Student: The target is a DUF732 domain-containing protein from Microthrix: MISVVVATSLCLSGCGGSISKEDFASNFAKSTGSQSSLSEEQAICIGENIYTEAGEEQITEMDGQLSESTTIPKELIAPVAKAGPRCAGAGDVLREQLETQDITAEQVDCIVEAINNDAELNQQVWDALAASYGGDQSKAAALKETIAKTATSCVVG

The starting design is a 65-residue minibinder: QNLKNYFKKFRLFQQLVAQMFASIIVIAIRYANDGGGDDEEELEKLLDEKMEEPQEEFQEVLKQQ

Modelled complex:
Amino acid sequence: MISVVVATSLCLSGCGGSISKEDFASNFAKSTGSQSSLSEEQAICIGENIYTEAGEEQITEMDGQLSESTTIPKELIAPVAKAGPRCAGAGDVLREQLETQDITAEQVDCIVEAINNDAELNQQVWDALAASYGGDQSKAAALKETIAKTATSCVVG
Amino acid sequence: QNLKNYFKKFRLFQQLVAQMFASIIVIAIRYANDGGGDDEEELEKLLDEKMEEPQEEFQEVLKQQ
């Protein structure tokens, strides 16, 4: 009886092919949180939830691919749309840009809260953001009337 | 490494989309302040006209590789 048990367990220093949830979320937060109105905690939450929704294998595969695309991969669109509402109001994403506009701080707060506190609208805005990150602006354009009505509700009661 | 490129592009599109929504909001507020809040067809035309430039900018960014 010839038993050749080759238990070759090679783990070389620096041997890695996967990215942890914590590393992914930290990198996501560093790339997005410092230049948006989202807090670091919100950005980390979004990154962790994107990782959970997409899964370790898919995240690792995307990190290994050479990409010259100008958009995020299609596989991340649904994870972003699901992750956002768990961690932040979509109005929080818009606040920084709204604050640069010729509207009052009270109007900005009203609009942000109107979006954040309407679960259906909040999800619709996150869906539009996610699709736009993948290069599809049609969902954002389709929300123009809904967003406009929300804004007018903050001018006249 | 490749995820850093995706995150950089994520931020770019986030800014473009946020500006698109901000433009919609500003136009709606100005229209309501001017007493036009009961003419939804006129507001829709104003929004469509205002949306052309942001949508064109979005498409220009998509063409860059």

Where do they meet?

Tutor: The binder's first helix runs from target Phe24 and Phe28, past Tyr133, into a groove lined by Leu94, Leu98 and Ile147. Its second helix lies near target Gln137 and Lys144. All structures and binding effects here are computed, not measured.

Student: Binder Phe21 touches target Leu94 and Ile147, Ala22 meets Gln97, Glu40 grazes Lys149, and Leu62's backbone hydrogen-bonds to Thr70. Are F21W, A22G, E40G and L62F worth keeping?

Tutor: No, predicted binding declines sharply, and no reliable pose emerges. Tryptophan may overfill the groove, and glycines may weaken the helices.

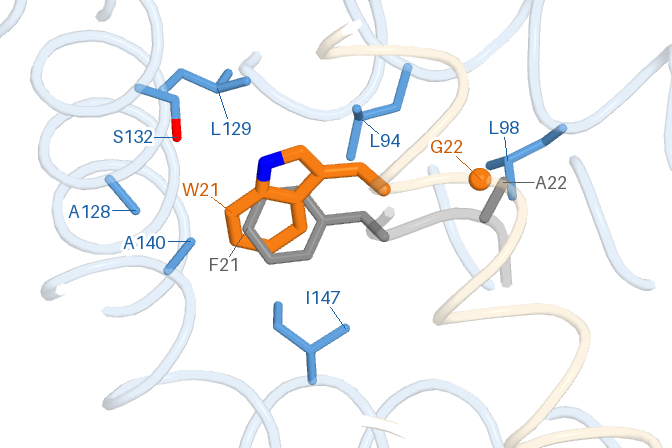
F21W and A22G near target Leu94 and Ile147, with old side chains gray, new ones orange and target residues blue. In every panel, a dashed line is a polar contact in that particular model; the description keeps to bonds found in a majority of the models.

Student: Binder Ala28 touches target Ala148, and Arg30 grazes Asp102. With only A28R and R30K, would binding stay the same?

Tutor: No, it is predicted to decrease. Arg28 hydrogen-bonds to target Thr152 and Lys30 pairs with Asp102, but a distant bond to target Ser69 disappears. Perhaps the bulky arginine shifts the helix.

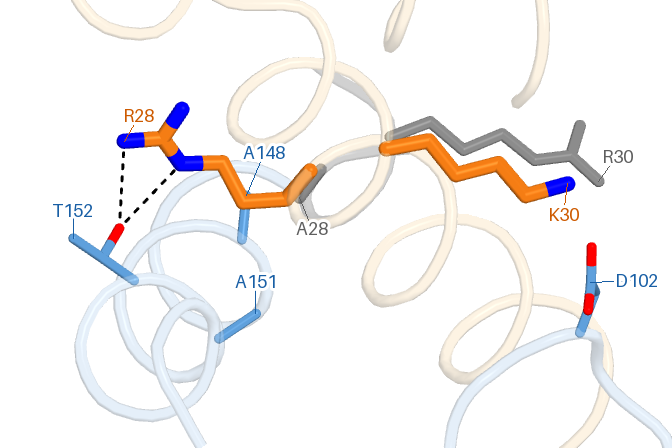
A28R and R30K near target Asp102, Ala148 and Thr152.

Student: Binder Phe10 touches target Phe28, Phe21 occupies the groove, and Gln55 and Phe58 meet target Gln137. How would F10Y, F21I, Q55N and F58Q fare?

Tutor: Likely far worse, with no dependable pose. Isoleucine may underfill the groove, though any of the four could be responsible.

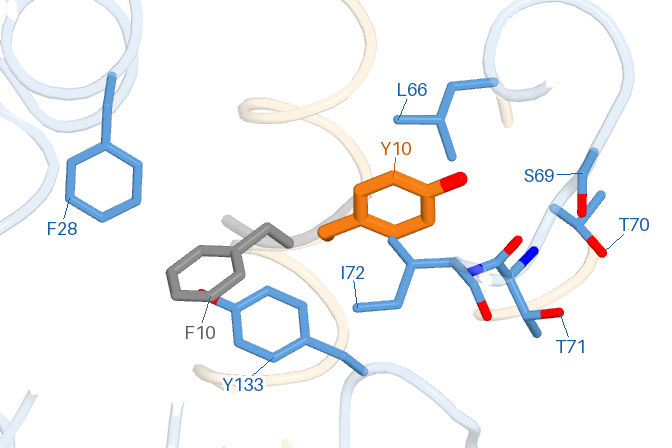
F10Y near target Phe28, Ile72 and Tyr133.

Student: Binder Phe7 rests against target Phe24 and Phe28, and Leu47 against Lys144. Do F7S and L47P tighten or loosen binding?

Tutor: They loosen it greatly in the prediction, leaving the placement uncertain. Serine probably forfeits hydrophobic packing, while proline may break the second helix.

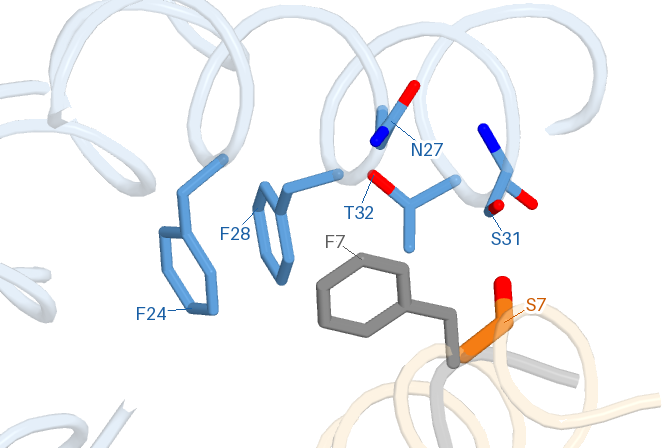
F7S, laid onto the earlier design's pose, near target Phe24 and Phe28.

Student: Binder Gln15 grazes target Gln35 and Gln97, and Asp48 forms a salt bridge with Lys144. Which way do Q15K and D48M push binding?

Tutor: Downward, as modelled. Both new residues make only marginal contact, and losing the salt bridge may contribute.

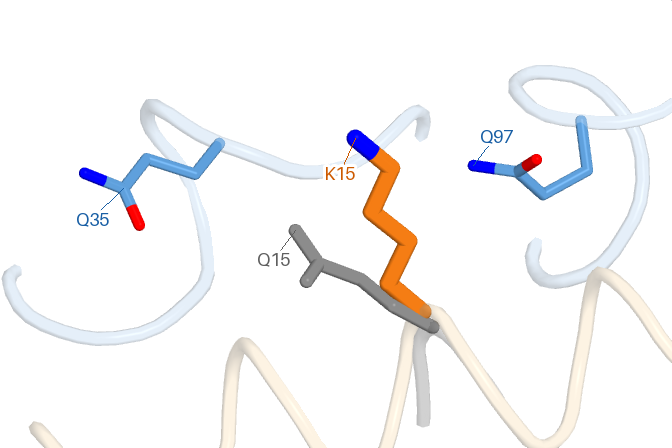
Q15K near target Gln35 and Gln97.

Student: Binder Arg11 hydrogen-bonds to target Gln35, and Leu43 brushes Ala148. Are R11A and L43H worth adopting?

Tutor: No, predicted binding declines. Without a trustworthy pose the cause is unclear, though polar histidine might disturb packing between the binder's helices.

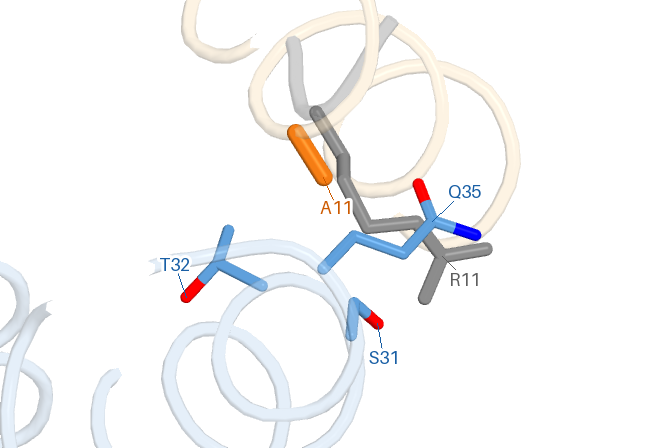
R11A near target Thr32 and Gln35.

Student: Binder Asp48 pairs with target Lys144, and Gln55 touches Gln137. Would binding stay the same with D48E and Q55M?

Tutor: Yes, roughly, by prediction, so neither is kept. Both contacts fade, suggesting that neither is essential.

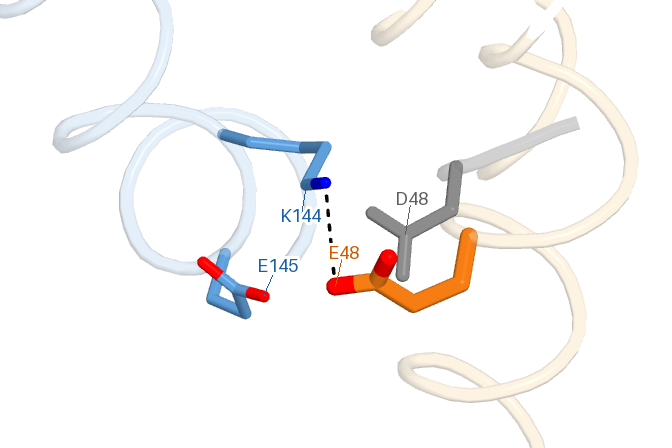
D48E near target Lys144 and Glu145.

Student: Binder Tyr6 hydrogen-bonds to target Ser67, and Asn33 grazes Val155. How would a variant with Y6V and N33Y fare?

Tutor: Likely worse. Val6 touches target Leu66 instead, and Tyr33 rests on Val155. The contacts give no clear explanation, though valine's branching suits helices poorly.

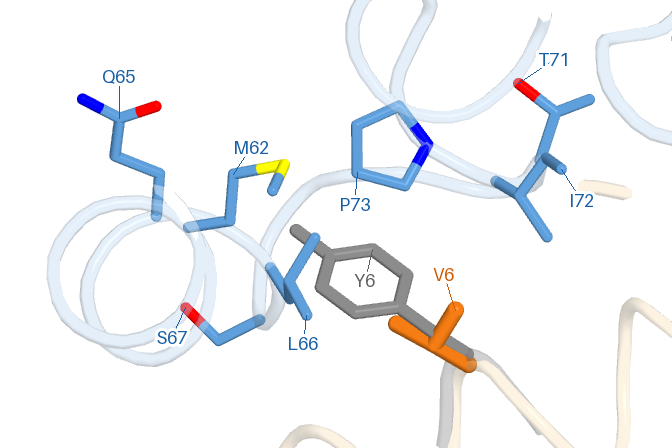
Y6V near target Leu66, Ser67 and Pro73.

Student: Binder Arg11 bonds to target Gln35, and Val17 touches Leu129 and Ser132. With R11A and V17T, is binding tightened or loosened?

Tutor: Tightened, the prediction suggests, making this the best design so far. Ala11 nestles against target Thr32 and Gln35. Thr17 keeps valine's contacts and adds a hydrogen bond to target Ser132, so a similar shape bearing a hydroxyl plausibly suits this partly polar spot. R11A has now appeared in both a loss and a gain, leaving its own contribution uncertain.

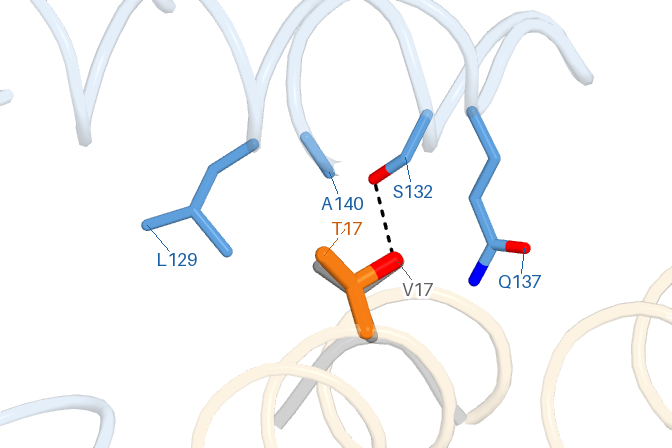
V17T near target Leu129 and Ser132.

Student: Binder Tyr6 now touches target Ile72, Phe7 and Phe10 share Phe28, and Phe21 reaches Leu143 and Ile147. Where do Y6A, F7L, F10T and F21L push binding?

Tutor: Downward, by prediction. Ala6 makes little contact, Leu7 keeps target Phe28, and Thr10 loses it. Leu21 falls short of target Leu143 and Ile147, so an underfilled groove is one possible cause.

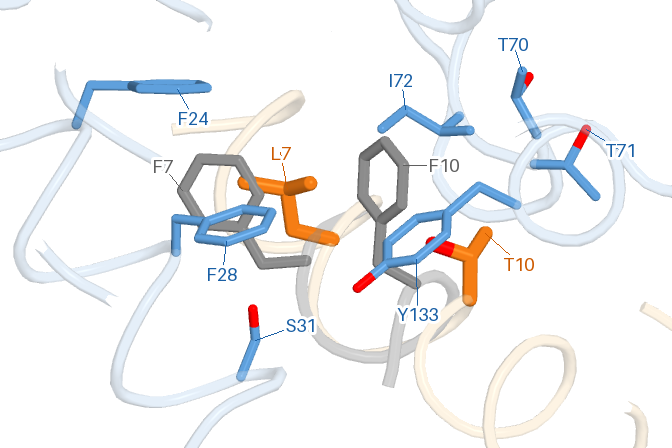
F10T and F7L near target Phe24, Phe28 and Ile72.

Student: Binder Ile24 and Ile25 flank target Ile147, with Ile25 also reaching Leu98 and Ile111. Would I24D and I25Y be worth keeping?

Tutor: No, computed binding falls steeply, with no convincing pose. Burying a charge is probably costly, and tyrosine may crowd the groove.

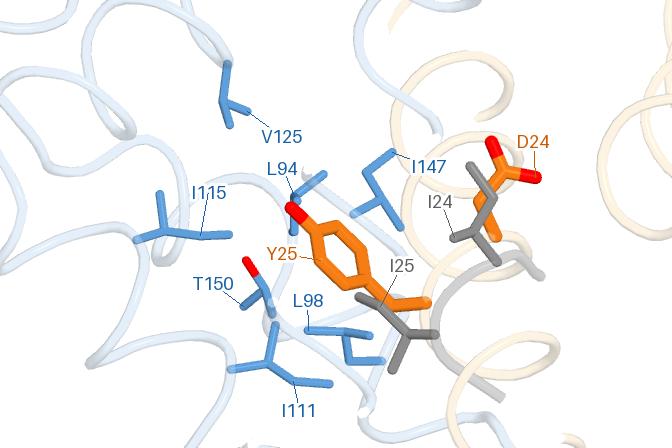
I25Y and I24D near target Leu98, Ile111 and Ile147.

Student: Binder Tyr6 and Phe10 touch target Ile72, Gln14 hydrogen-bonds to Ser36 and Tyr133, and Ala32 meets Thr152 and Val155. Would Y6A, F10G, Q14L and A32V leave binding unchanged?

Tutor: No, it is predicted to increase, and all four carry forward. Ala6 keeps target Ile72, Gly10 makes almost no contact, and Val32 retains its partners. Leu14 lies against target Val93 and Leu129, a hydrophobic match that may explain the gain. The two lost rings appear dispensable here.

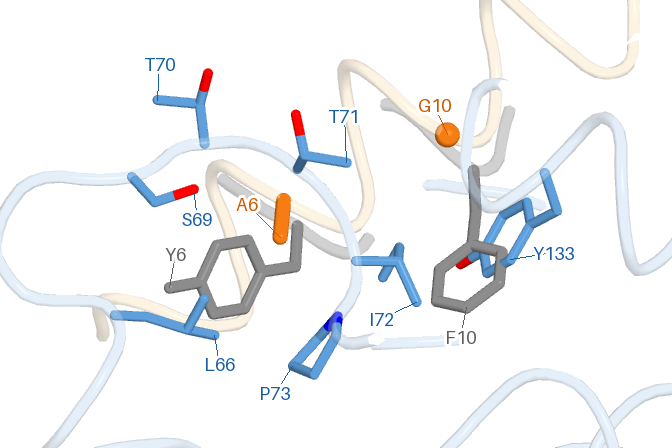
Y6A and F10G near target Ile72 and Tyr133.

Student: Binder Met20 touches target Gln137 and Ala140, and Gln65 brushes Thr70. How would M20E and Q65D compare with the best design so far?

Tutor: Likely worse. Asp65 stays peripheral, while Glu20 finds no lasting contact. A charged side chain probably prefers water to the surface methionine covers.

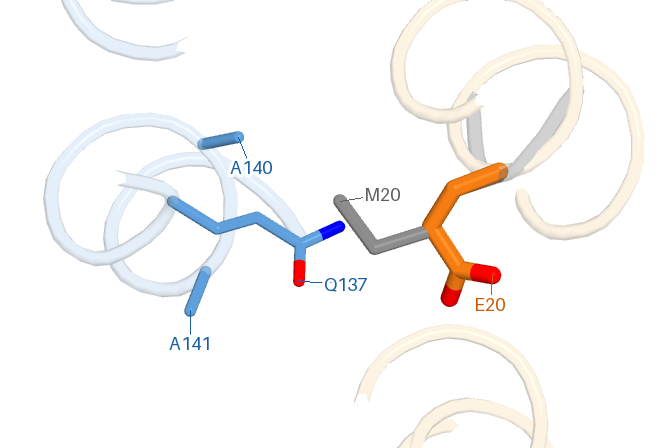
M20E near target Gln137 and Ala140.

Student: Binder Leu3 touches target Phe24 and Asp63, and Ala18 grazes Val93 and Leu94. Do L3R and A18I tighten or loosen binding?

Tutor: Seemingly neither, as modelled, so they are dropped. Arg3 forms a salt bridge with target Asp63 and Ile18 packs more closely, but reduced contact with target Phe24 and Phe28 may offset that.

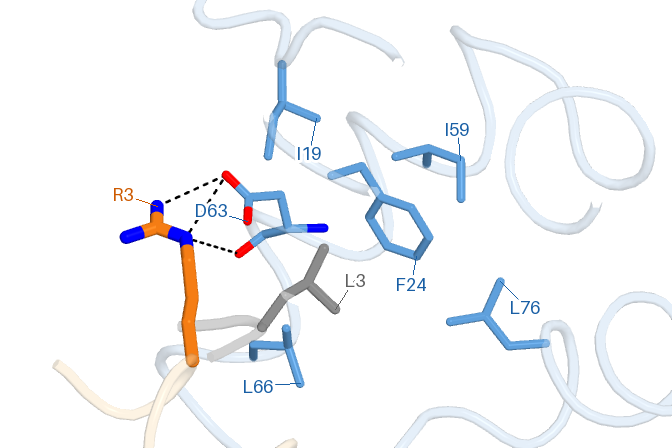
L3R near target Phe24, Asp63 and Leu66.

Student: Binder Gln19 touches target Gln97, and Leu62 meets Gly135. In which direction do Q19H and L62Y push binding?

Tutor: Downward, in the prediction. His19 hydrogen-bonds to target Gln97 and Tyr62 keeps Gly135. Losses elsewhere may matter more: binder Thr17's bond to target Gln137, and binder Glu44's salt bridge to target Lys144.

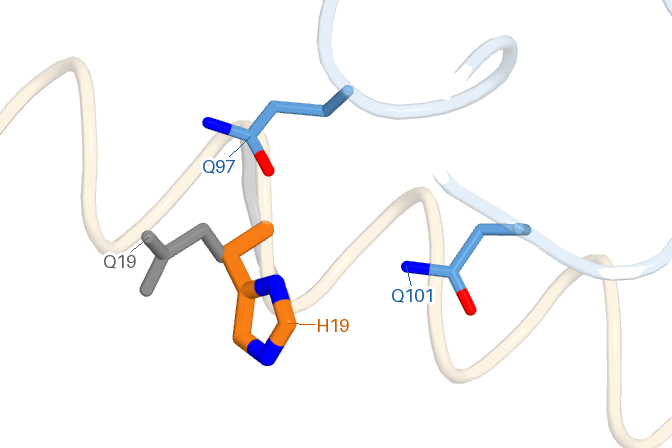
Q19H near target Gln97 and Gln101.

Student: Binder Ala6 touches target Ile72, Met20 covers Ala140, Leu47 grazes Lys144, and Phe58 meets Ser132, Gly135 and Gln137. Are A6L, M20N, L47F and F58Y worth adopting?

Tutor: No, predicted binding declines greatly. Leu6 and Phe47 gain contacts, but Asn20 disengages and Tyr58 keeps only target Gln137. Extra packing elsewhere apparently cannot make up for uncovering this patch.

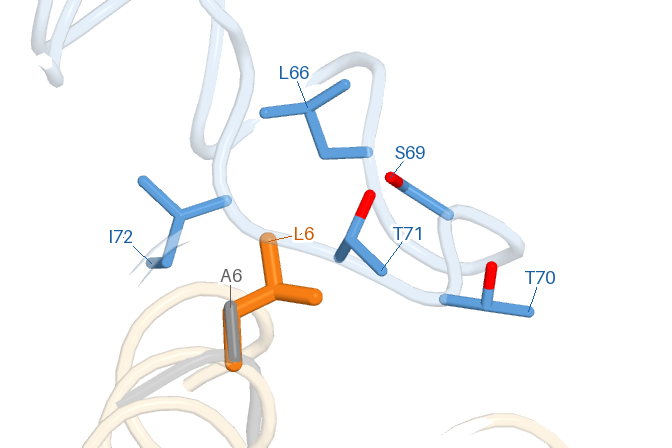
A6L near target Leu66, Thr70 and Ile72.

Student: Binder Phe7 touches target Phe24 and Phe28, and Val26 meets Gln101. If F7L and V26E were the only differences, would binding remain the same?

Tutor: No, it is expected to increase, and both carry forward. Leu7 still meets both target rings. Glu26 reaches target Ile103 and hydrogen-bonds to the backbone of Asp102, which may outweigh repulsion between the two acids.

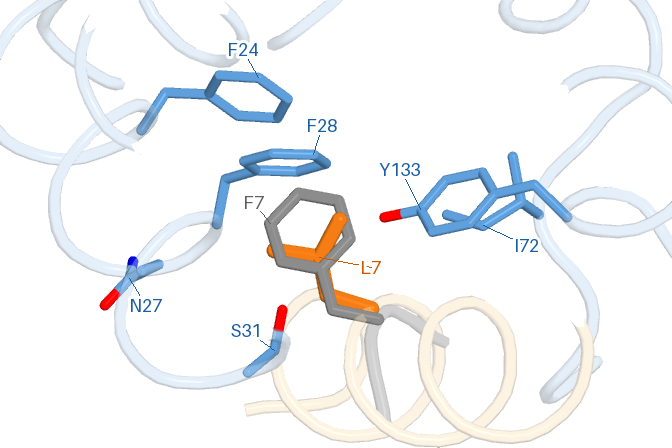
F7L near target Phe24, Asn27 and Phe28.

Student: Binder Arg30 pairs with target Asp102, and Asn33 brushes Val155. How would R30K and N33E fare?

Tutor: Likely on par with the best design so far, which stays. Lys30 preserves the salt bridge, and Glu33 hydrogen-bonds to target Gln107, perhaps too exposed to water to add much.

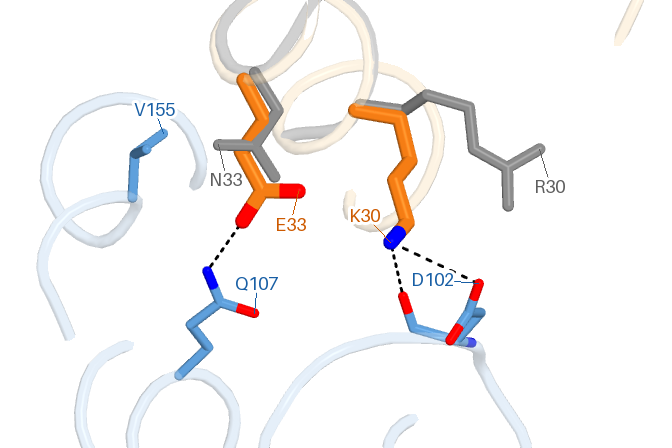
R30K and N33E near target Asp102, Gln107 and Val155.

Student: Binder Leu14 touches target Val93, Leu129 and Tyr133, and Leu16 grazes Gln137. With L14E and L16G, is binding tightened or loosened?

Tutor: Greatly loosened, by prediction. Glu14 keeps only target Leu129. Its charge probably suits this hydrophobic patch poorly, and glycine may destabilize the helix.

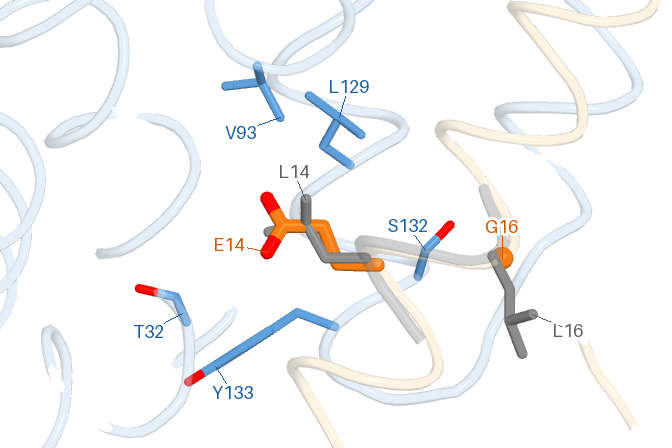
L14E and L16G near target Val93, Leu129 and Tyr133.

Student: Which design is best overall?

Tutor: The one carrying Y6A, F7L, F10G, R11A, Q14L, V17T, V26E and A32V, predicted to bind far better than the start: QNLKNALKKGALFLQLTAQMFASIIEIAIRYVNDGGGDDEEELEKLLDEKMEEPQEEFQEVLKQQ

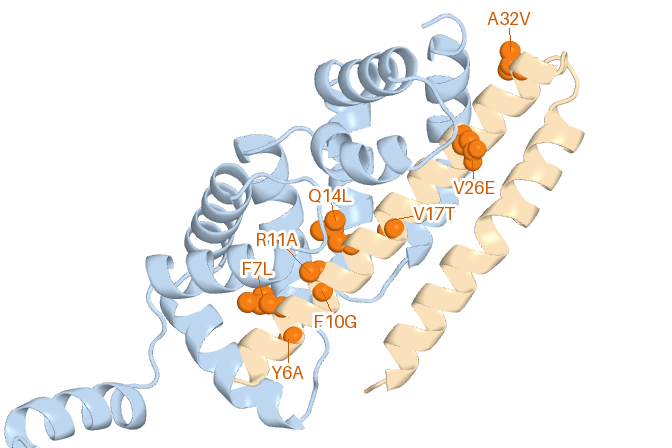
The final complex, with the target pale blue, the binder pale orange and side chains that differ from the start as orange spheres.

Student: What does this target want from a binder?

Tutor: The predictions favor a well-fitted hydrophobic face on the first helix: binder Phe21, Ile24 and Ile25 around target Ile147, Leu14 against target Val93 and Leu129, and Leu7 against target Phe24 and Phe28. Binder Met20 and Phe58 cover the patch around target Gln137, while positions 6, 10 and 11 can be small. They also favor polar side chains where partners are within reach, with Thr17 bonding to target Ser132 and Glu26 to the target's backbone at Asp102.

They disfavor acids at binder positions 14, 20 and 24, resizing Phe21, enlarging Ile25, and proline within a helix. Because the mutations come in groups, each of these preferences remains an inference.